Reading an antibody interface one variant at a time

The target is an unannotated bacterial protein, and the sequence shown may be just one domain of it. The binder is an antibody Fv with a heavy chain (HC) and a light chain (LC), each numbered sequentially rather than by an antibody scheme.

Target: MADPIIPVVLWRPHCPFCRMLFSGIEQHGLKVELRNIWEDDEARTLLNQRIGSETVPSVLVGDEILVNPSITELMAVMREANK

Starting design: VH: EVQLVESGGGLVQPGGSLRLSCAASGFTFSDNAMNWVRQAPGKGLEWVGEILIKLLGYTTHYAESVKGRFTISRDDSKNSLYLQMNSLKTEDTAVYYCARLEEGIEDDGGNNISFDPWGQGTTVTVSS VL: DIVMTQTPLSLSVTPGQPASISCKSSQSLLDDQGHTYLNWVLQKPGQSPQRLIYEVSNRASGVPDRFSGSGSGTDFTLKISRVEAEDVGVYYCMQALGPITFGQGTKLEIK

Predicted starting complex, target first:
Amino acid sequence: MADPIIPVVLWRPHCPFCRMLFSGIEQHGLKVELRNIWEDDEARTLLNQRIGSETVPSVLVGDEILVNPSITELMAVMREANK
Amino acid sequence: EVQLVESGGGLVQPGGSLRLSCAASGFTFSDNAMNWVRQAPGKGLEWVGEILIKLLGYTTHYAESVKGRFTISRDDSKNSLYLQMNSLKTEDTAVYYCARLEEGIEDDGGNNISFDPWGQGTTVTVSS
Amino acid sequence: DIVMTQTPLSLSVTPGQPASISCKSSQSLLDDQGHTYLNWVLQKPGQSPQRLIYEVSNRASGVPDRFSGSGSGTDFTLKISRVEAEDVGVYYCMQALGPITFGQGTKLEIK
């Protein structure tokens, strides 16, 4: 049995879509890793490499990246990734 | 009925310390980033700093003019925001406002990143 | 820090006449998703500040339609088509692309 995938949320301050996703994360009790691209150069670089921009929120789920997902979209991708 | 009320202002000597409080009501305090903004007598508004929500580790950011001297904290169980001011200078004399950062997507798709509400302010005077 | 510069710093207007306030930022306030982080704030005499306009041109709830905002990049304008007595106060532009900064303020008076 593989361990559940923990999504990595790339975000920044002053981001209304990030706030919407955070509300969904809390409402559903999702365990996530958070990386603030204002203060985390590795996360900012990774985001630019994967999607060619600094669009946030962006969520890594295993090898996949979701750009500005809803909480429903995130949860669906997580279910598929966990088999 | 959304309300912010500051307290703790007063007269203090340079080099002294003072702690301001902001009591929130009428909204879910723990859902919002909170900010301090000050206004020196006869002058404009100056952002002092922010504190983010619990999910974001209560991360704080400060204006360069106060970094290292001021500390923002919050107690979500008491709906309260705090500003600890140390090593006060005469330049810190101001009315201090707390403000809720609203972060929303409006129906027209526009990003609303604005302060609403603001408190009524509390006056800090740093003088010999 | 992003520096916000307002002109004029003071404005005296006959009731019913238009007013225009300029705000210039030291760098573009446009993000890579097409959003511009420029707001206007009003502080009426003896009162706390209040939001007026968000994202360049969107009026906050309860703000009359005689207020309009425009601009892009680094150059922004607030216009009042017909100034009324209740419009007196100090107007600030504010950016939220980074750590928040305000313009110096423009004091609007009625003559």

The site includes a target loop carrying R12, P13 and H14, followed by a helix that presents P16, F17, R19, F22 and E26. Target strand residues W11 and L34 form a hydrophobic patch with F22, and the loops around W38 and T55 extend the surface. All structures here are generated by a model, and all binding effects are predicted from them rather than measured. Each variant is made from the running best, initially the starting design, and compared with it.

Variant 1. What does HC E103S + HC I105M do in CDR-H3? Result: the variant is expected to be a far weaker binder. Originally, HC E103 hydrogen-bonds to the backbone of target H14, while HC I105 rests against target P16 and F17. A short serine and a flexible methionine may fail to hold this arrangement, but the variant cannot be placed reliably on the target, and neither mutation can be blamed alone.

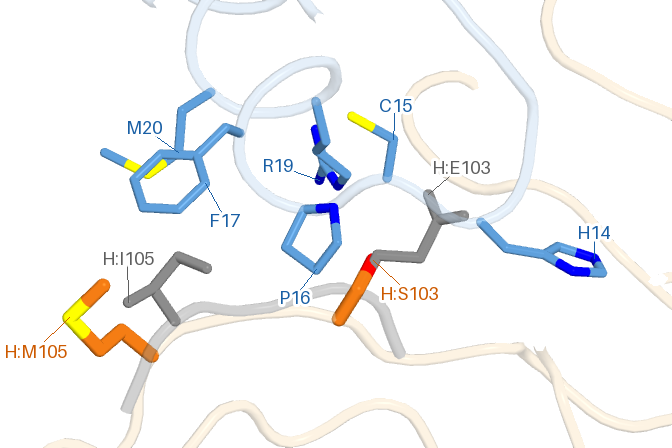
HC E103S + HC I105M is overlaid on the earlier pose near target H14, P16, F17 and R19, with old side chains gray, new ones orange and target residues blue. These views use one predicted model apiece and draw its polar contacts as dashes; only those that persist from model to model count as bonds in the text.

Variant 2. How does HC E50R + HC N111D fare? Result: the pair is computed to be highly unfavorable. HC E50 in CDR-H2 starts with a hydrogen bond to target H14, and HC N111 in CDR-H3 lies against target P16. Reversing a charge beside the histidine and adding one beside the nonpolar proline could each be costly, though there is no trustworthy model of the new contacts.

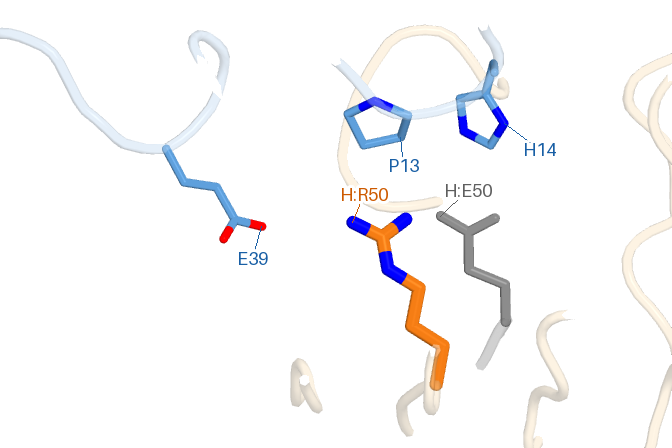
HC E50R is shown with target P13, H14 and E39.

Variant 3. Does LC I100T, in CDR-L3, make a difference? Result: predicted binding is about the same, and the starting design stays. Isoleucine sits against target H14, whereas the smaller, more polar threonine only grazes it. Elsewhere, LC D32 gains a hydrogen bond to target S53 and HC L55 loses contact with target L34. Close packing from this position appears dispensable.

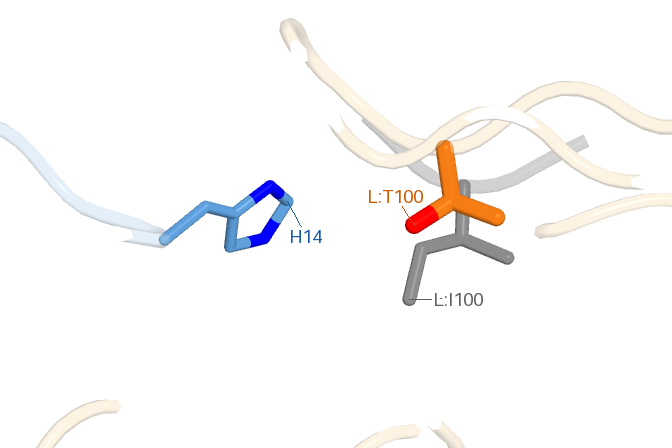
LC I100T is shown beside target H14.

Variant 4. What follows from shortening a CDR-H2 side chain with HC L56V? Result: this is expected to be a stronger binder, and it becomes the running best. Valine touches target W11 and F22 just as leucine does, and LC D32 now meets target S53. The compact, branched side chain may fit the aromatic patch more comfortably, but the contacts do not clearly explain the gain.

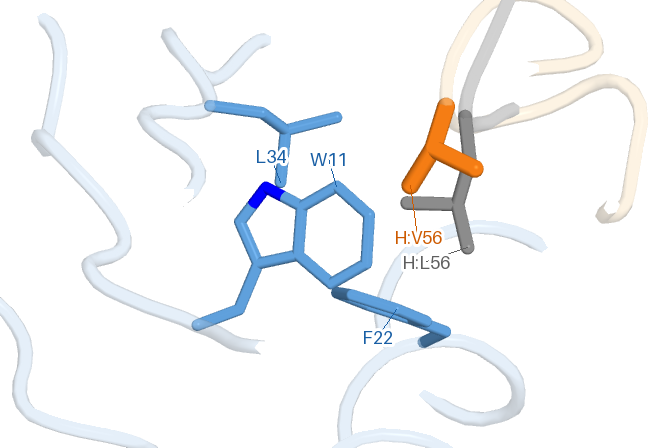
HC L56V is shown with target W11, F22 and L34.

Variant 5. What about two smaller side chains, LC D32S + LC I100V? Result: the pair is computed to be roughly neutral and is not kept. Serine trades the aspartate's contacts with target S53 and the E54 backbone for a hydrogen bond to target T55, while valine scarcely reaches target H14. HC D31 gains a salt bridge to target R19 and HC I105 reaches target M20, but LC Y37 loses its hydrogen bond to target R12. Gains and losses may cancel.

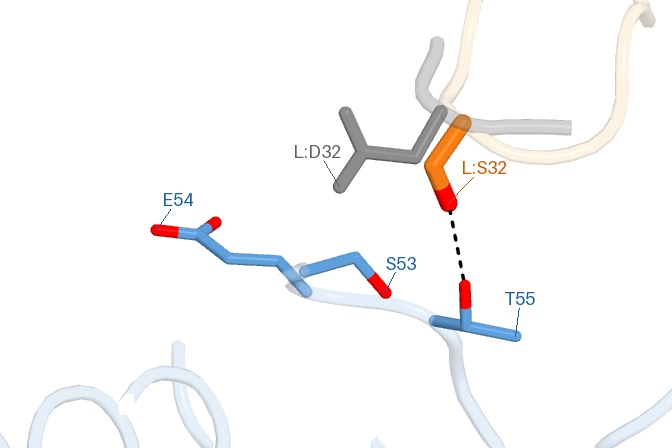
LC D32S is shown with target S53, E54 and T55.

Variant 6. How does the interface respond to HC D31T + LC A96L? Result: a much weaker binder is expected. In CDR-H1, threonine keeps the backbone hydrogen bond to target R19 and removes a negative charge near target E26. In CDR-L3, leucine loses the bond that the alanine backbone makes to target H14. HC L52 and HC H61 also part from target P13 and W38, respectively, although LC D32 gains a bond to target T55. Crowding by leucine is plausible, but the two effects are not separated.

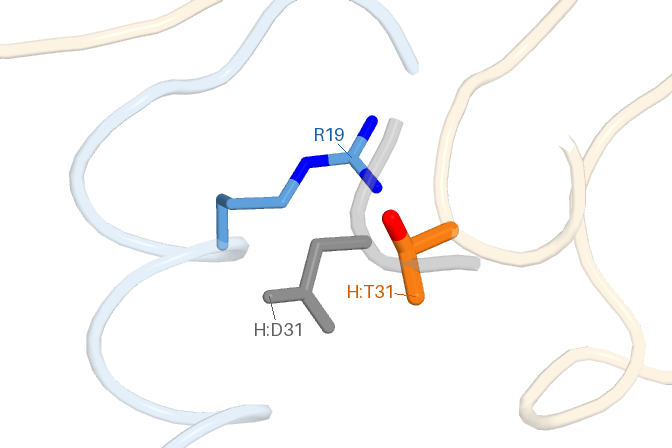
HC D31T is shown beside target R19.

Variant 7. What does LC Q33M change in CDR-L1? Result: computed binding hardly moves, so glutamine stays. Methionine keeps the contact with target T55 and extends to target F17 and N68, while HC I105 picks up target M20. A wider footprint need not mean stronger predicted binding, perhaps because holding a flexible side chain still has its own cost.

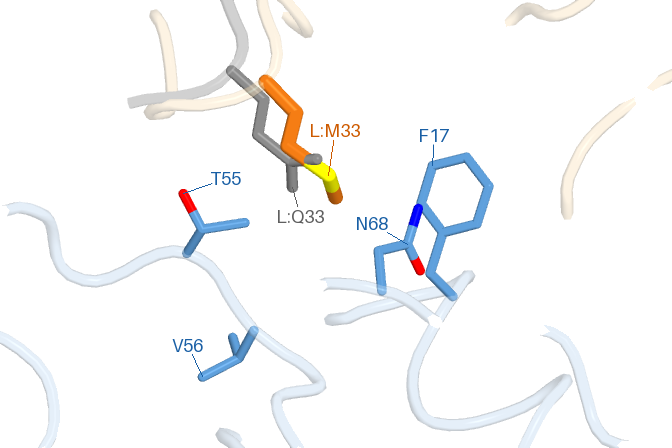
LC Q33M is shown with target F17, T55, V56 and N68.

Variant 8. What happens when HC L55R puts a positive charge in CDR-H2? Result: the variant is expected to bind about as well and is set aside. Leucine lies against target F22, E26 and L34. Arginine keeps F22 and forms a salt bridge with E26 but gives up L34, and LC D32 leaves target S53. The charge pair may only repay the lost hydrophobic contact.

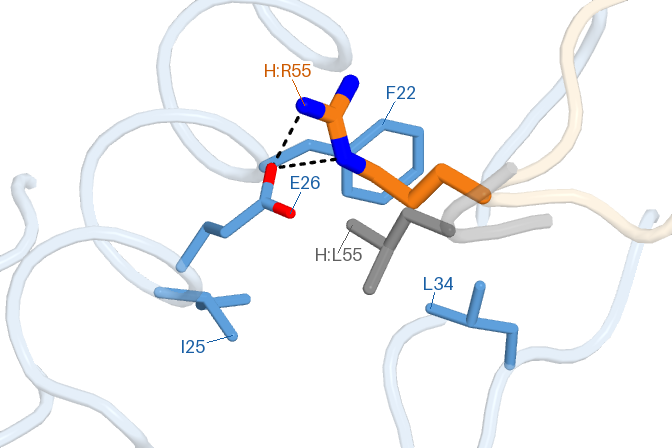
HC L55R is shown with target F22, I25, E26 and L34.

Variant 9. Where does HC T59Y + LC Y37I lead? Result: the pair is computed to be favorable, and both mutations enter the running best. Threonine only brushes target W11, N36 and E39, whereas HC Y59 presses against target P13 and E39 and hydrogen-bonds to the latter. LC I37 loses the tyrosine's bond to target R12, which gains a salt bridge from LC D32. Among other shifts, HC E50 settles against target H14 and HC H61 releases target W38 and E39. The new tyrosine's reach could explain the gain, though this pair alone cannot show that.

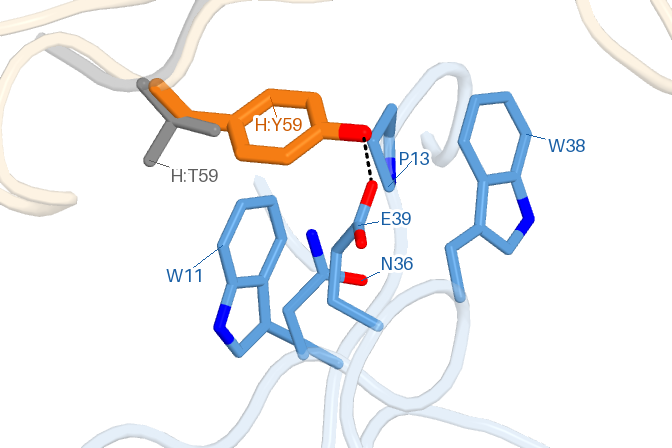
HC T59Y is shown with target W11, P13, N36, W38 and E39.

Variant 10. What if LC I37Y restores the original tyrosine? Result: predicted binding is essentially unchanged, and LC I37 stays. Isoleucine has no stable target contact, and tyrosine only skims target R12 and P16. Nearby contacts reshuffle, with LC D32 losing its salt bridge to target R12. Since either residue serves here, HC T59Y probably accounts for the previous gain.

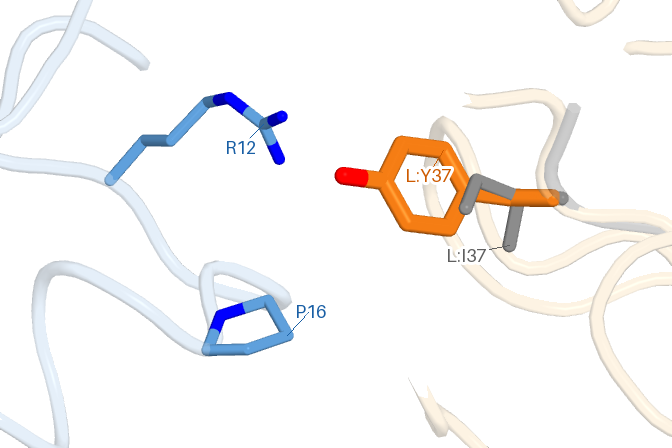
LC I37Y is shown with target R12 and P16.

Variant 11. How does HC E50R behave on its own? Result: it is computed to be strongly unfavorable. Glutamate both touches and hydrogen-bonds to target H14, while the arginine variant yields no dependable bound structure. A long, positive side chain probably cannot replace this hydrogen-bond acceptor. The mutation could suffice to explain variant 2, leaving the effect of HC N111D unknown.

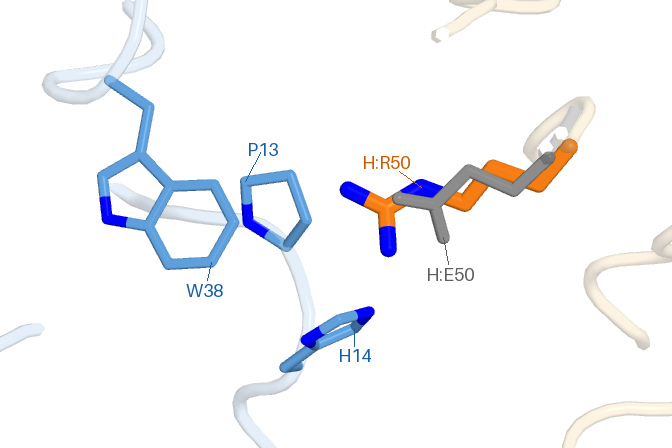
HC E50R is shown with target P13, H14 and W38.

Variant 12. What does a proline do in CDR-H2, as HC V56P? Result: a comparable binder is expected, and valine is retained. Proline preserves the contacts with target W11 and F22, although HC L55, Y59 and L101 slip away from target L34, P13 and H14, respectively. With valine ahead of leucine and level with proline, the position seems to suit a compact nonpolar residue.

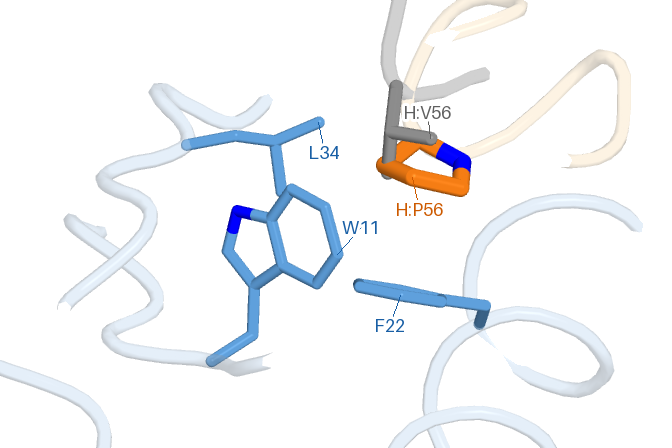
HC V56P is shown with target W11, F22 and L34.

Variant 13. What is the effect of LC A96R? Result: the variant is expected to be a far weaker binder. Alanine bonds to target H14 through its backbone, and arginine both hydrogen-bonds to that histidine and leans on it. However, HC E50 and HC L101 lose their hold on the same residue. Arginine appears to displace the histidine's other partners, in keeping with the crowding suspected for leucine.

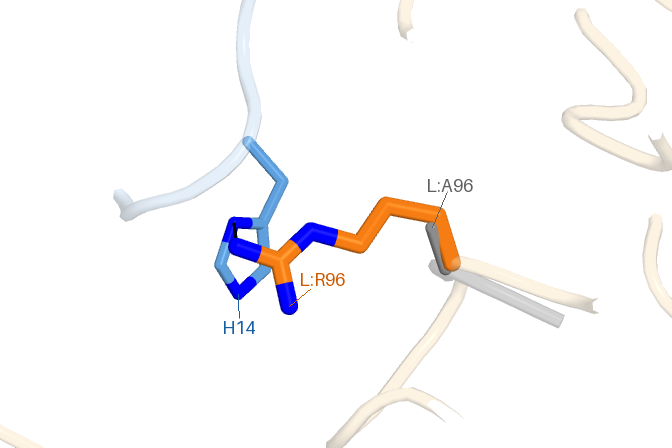
LC A96R is shown beside target H14.

Variant 14. How does HC E50D, with the same charge on a shorter side chain, compare? Result: the mutation is computed to be very unfavorable. Aspartate has no lasting target contact, so glutamate's hydrogen bond and packing with target H14 are gone. HC L101 also leaves that histidine, and HC E103 loses a bond to the target C15 backbone. This position seems to require reach as well as charge.

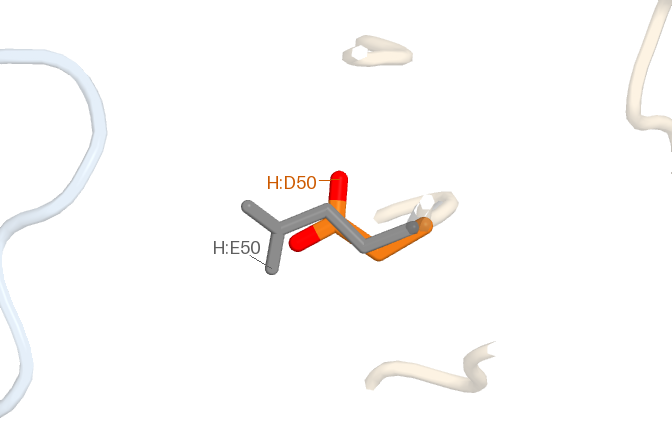
HC E50D is shown with the old binder overlaid on the new pose and no target residue near enough to draw.

Variant 15. What comes of an aromatic ring at HC L55F? Result: a stronger binder is expected, and it becomes the running best. Phenylalanine retains leucine's contacts with target F22, E26 and L34 and adds target I25. Its broad ring probably covers the hydrophobic patch more fully, outweighing the loss of the HC E103 bond to the target C15 backbone.

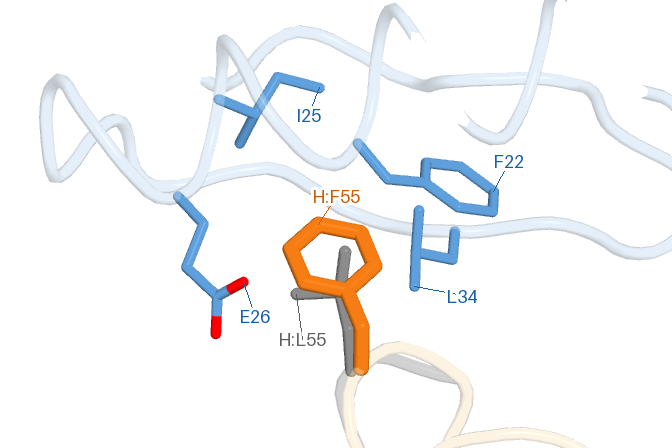
HC L55F is shown with target F22, I25, E26 and L34.

Variant 16. How does HC L52K + LC I100T turn out? Result: the combination is computed to be highly unfavorable. Lysine keeps leucine's contact with target P13 but loses target W11, and threonine hardly meets target H14. HC E50 and HC L101 no longer nestle against that histidine, and HC Y59 loses its bond to target E39, although the bond to target C15 returns. Because LC I100T is neutral in an earlier background, a charge beside the tryptophan is the likelier cause, but a joint effect remains possible.

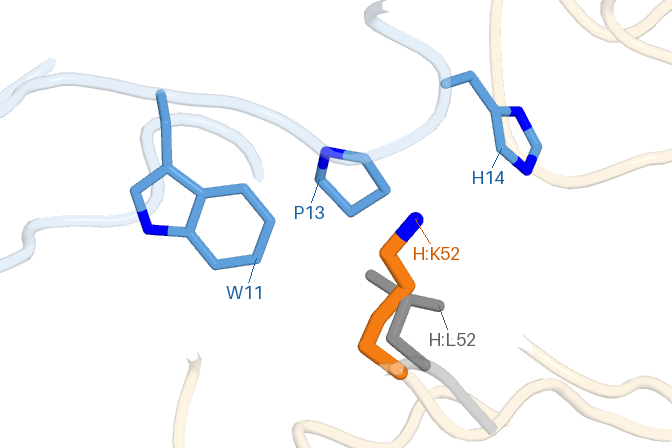
HC L52K is shown with target W11, P13 and H14.

Variant 17. What does the small, polar replacement HC F55N do? Result: it is expected to give a weaker binder, so phenylalanine stays. Asparagine hydrogen-bonds to target E26 but gives up the ring's packing across target F22, I25, E26 and L34. As with arginine, a polar link to the glutamate seems worth less than broad nonpolar coverage.

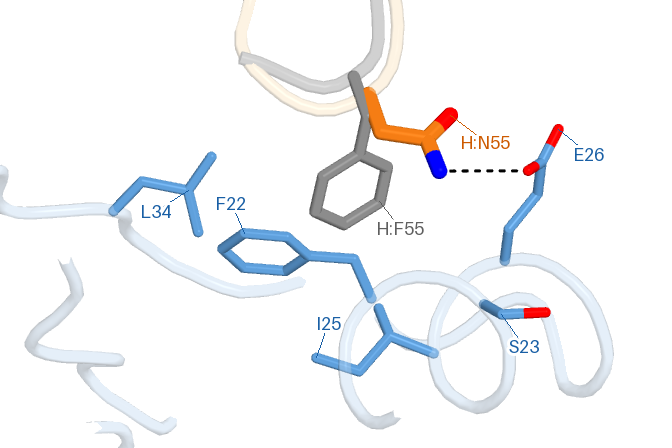
HC F55N is shown with target F22, S23, I25, E26 and L34.

The best design overall is variant 15, which carries HC L55F + HC L56V + HC T59Y + LC Y37I. It is expected to be a far stronger binder than the start, and its interface is modelled with confidence.

Final design: VH: EVQLVESGGGLVQPGGSLRLSCAASGFTFSDNAMNWVRQAPGKGLEWVGEILIKFVGYYTHYAESVKGRFTISRDDSKNSLYLQMNSLKTEDTAVYYCARLEEGIEDDGGNNISFDPWGQGTTVTVSS VL: DIVMTQTPLSLSVTPGQPASISCKSSQSLLDDQGHTILNWVLQKPGQSPQRLIYEVSNRASGVPDRFSGSGSGTDFTLKISRVEAEDVGVYYCMQALGPITFGQGTKLEIK

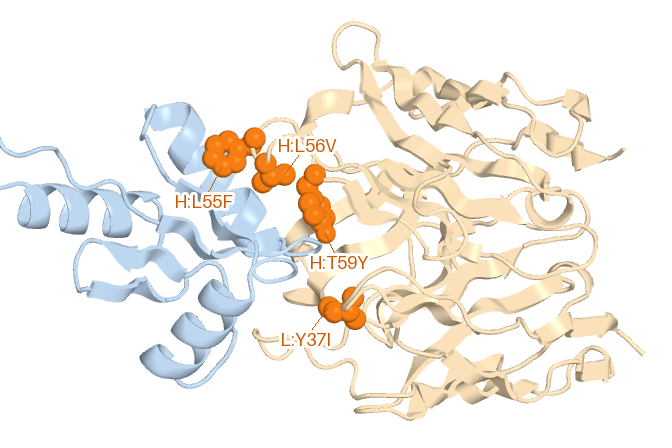
The whole final complex is shown with the target pale blue, the binder pale orange and the side chains that differ from the start as orange spheres.

The predictions favor a binder that surrounds target H14 without crowding it. That means a glutamate at HC 50 and a small residue at LC 96, supported by HC L101, E103 and I113 and the backbone of LC G98. On the hydrophobic patch around target W11 and F22, they favor an aromatic ring at HC 55, a compact nonpolar residue at HC 56 and probably leucine at HC 52. Tyrosine at HC 59 spans target P13 and E39.

In the final model, HC I105 covers target P16 and F17, HC E103 pairs with target R19, and LC D31 and D32 pair with target R12, though none is tested alone. LC 32, 33, 37 and 100 appear more tolerant of change. The predictions argue against shortening HC E50 or reversing its charge, adding bulk at LC 96, placing a small polar residue at HC 55, replacing HC E103 and I105 together and, less certainly, putting a positive charge at HC 52.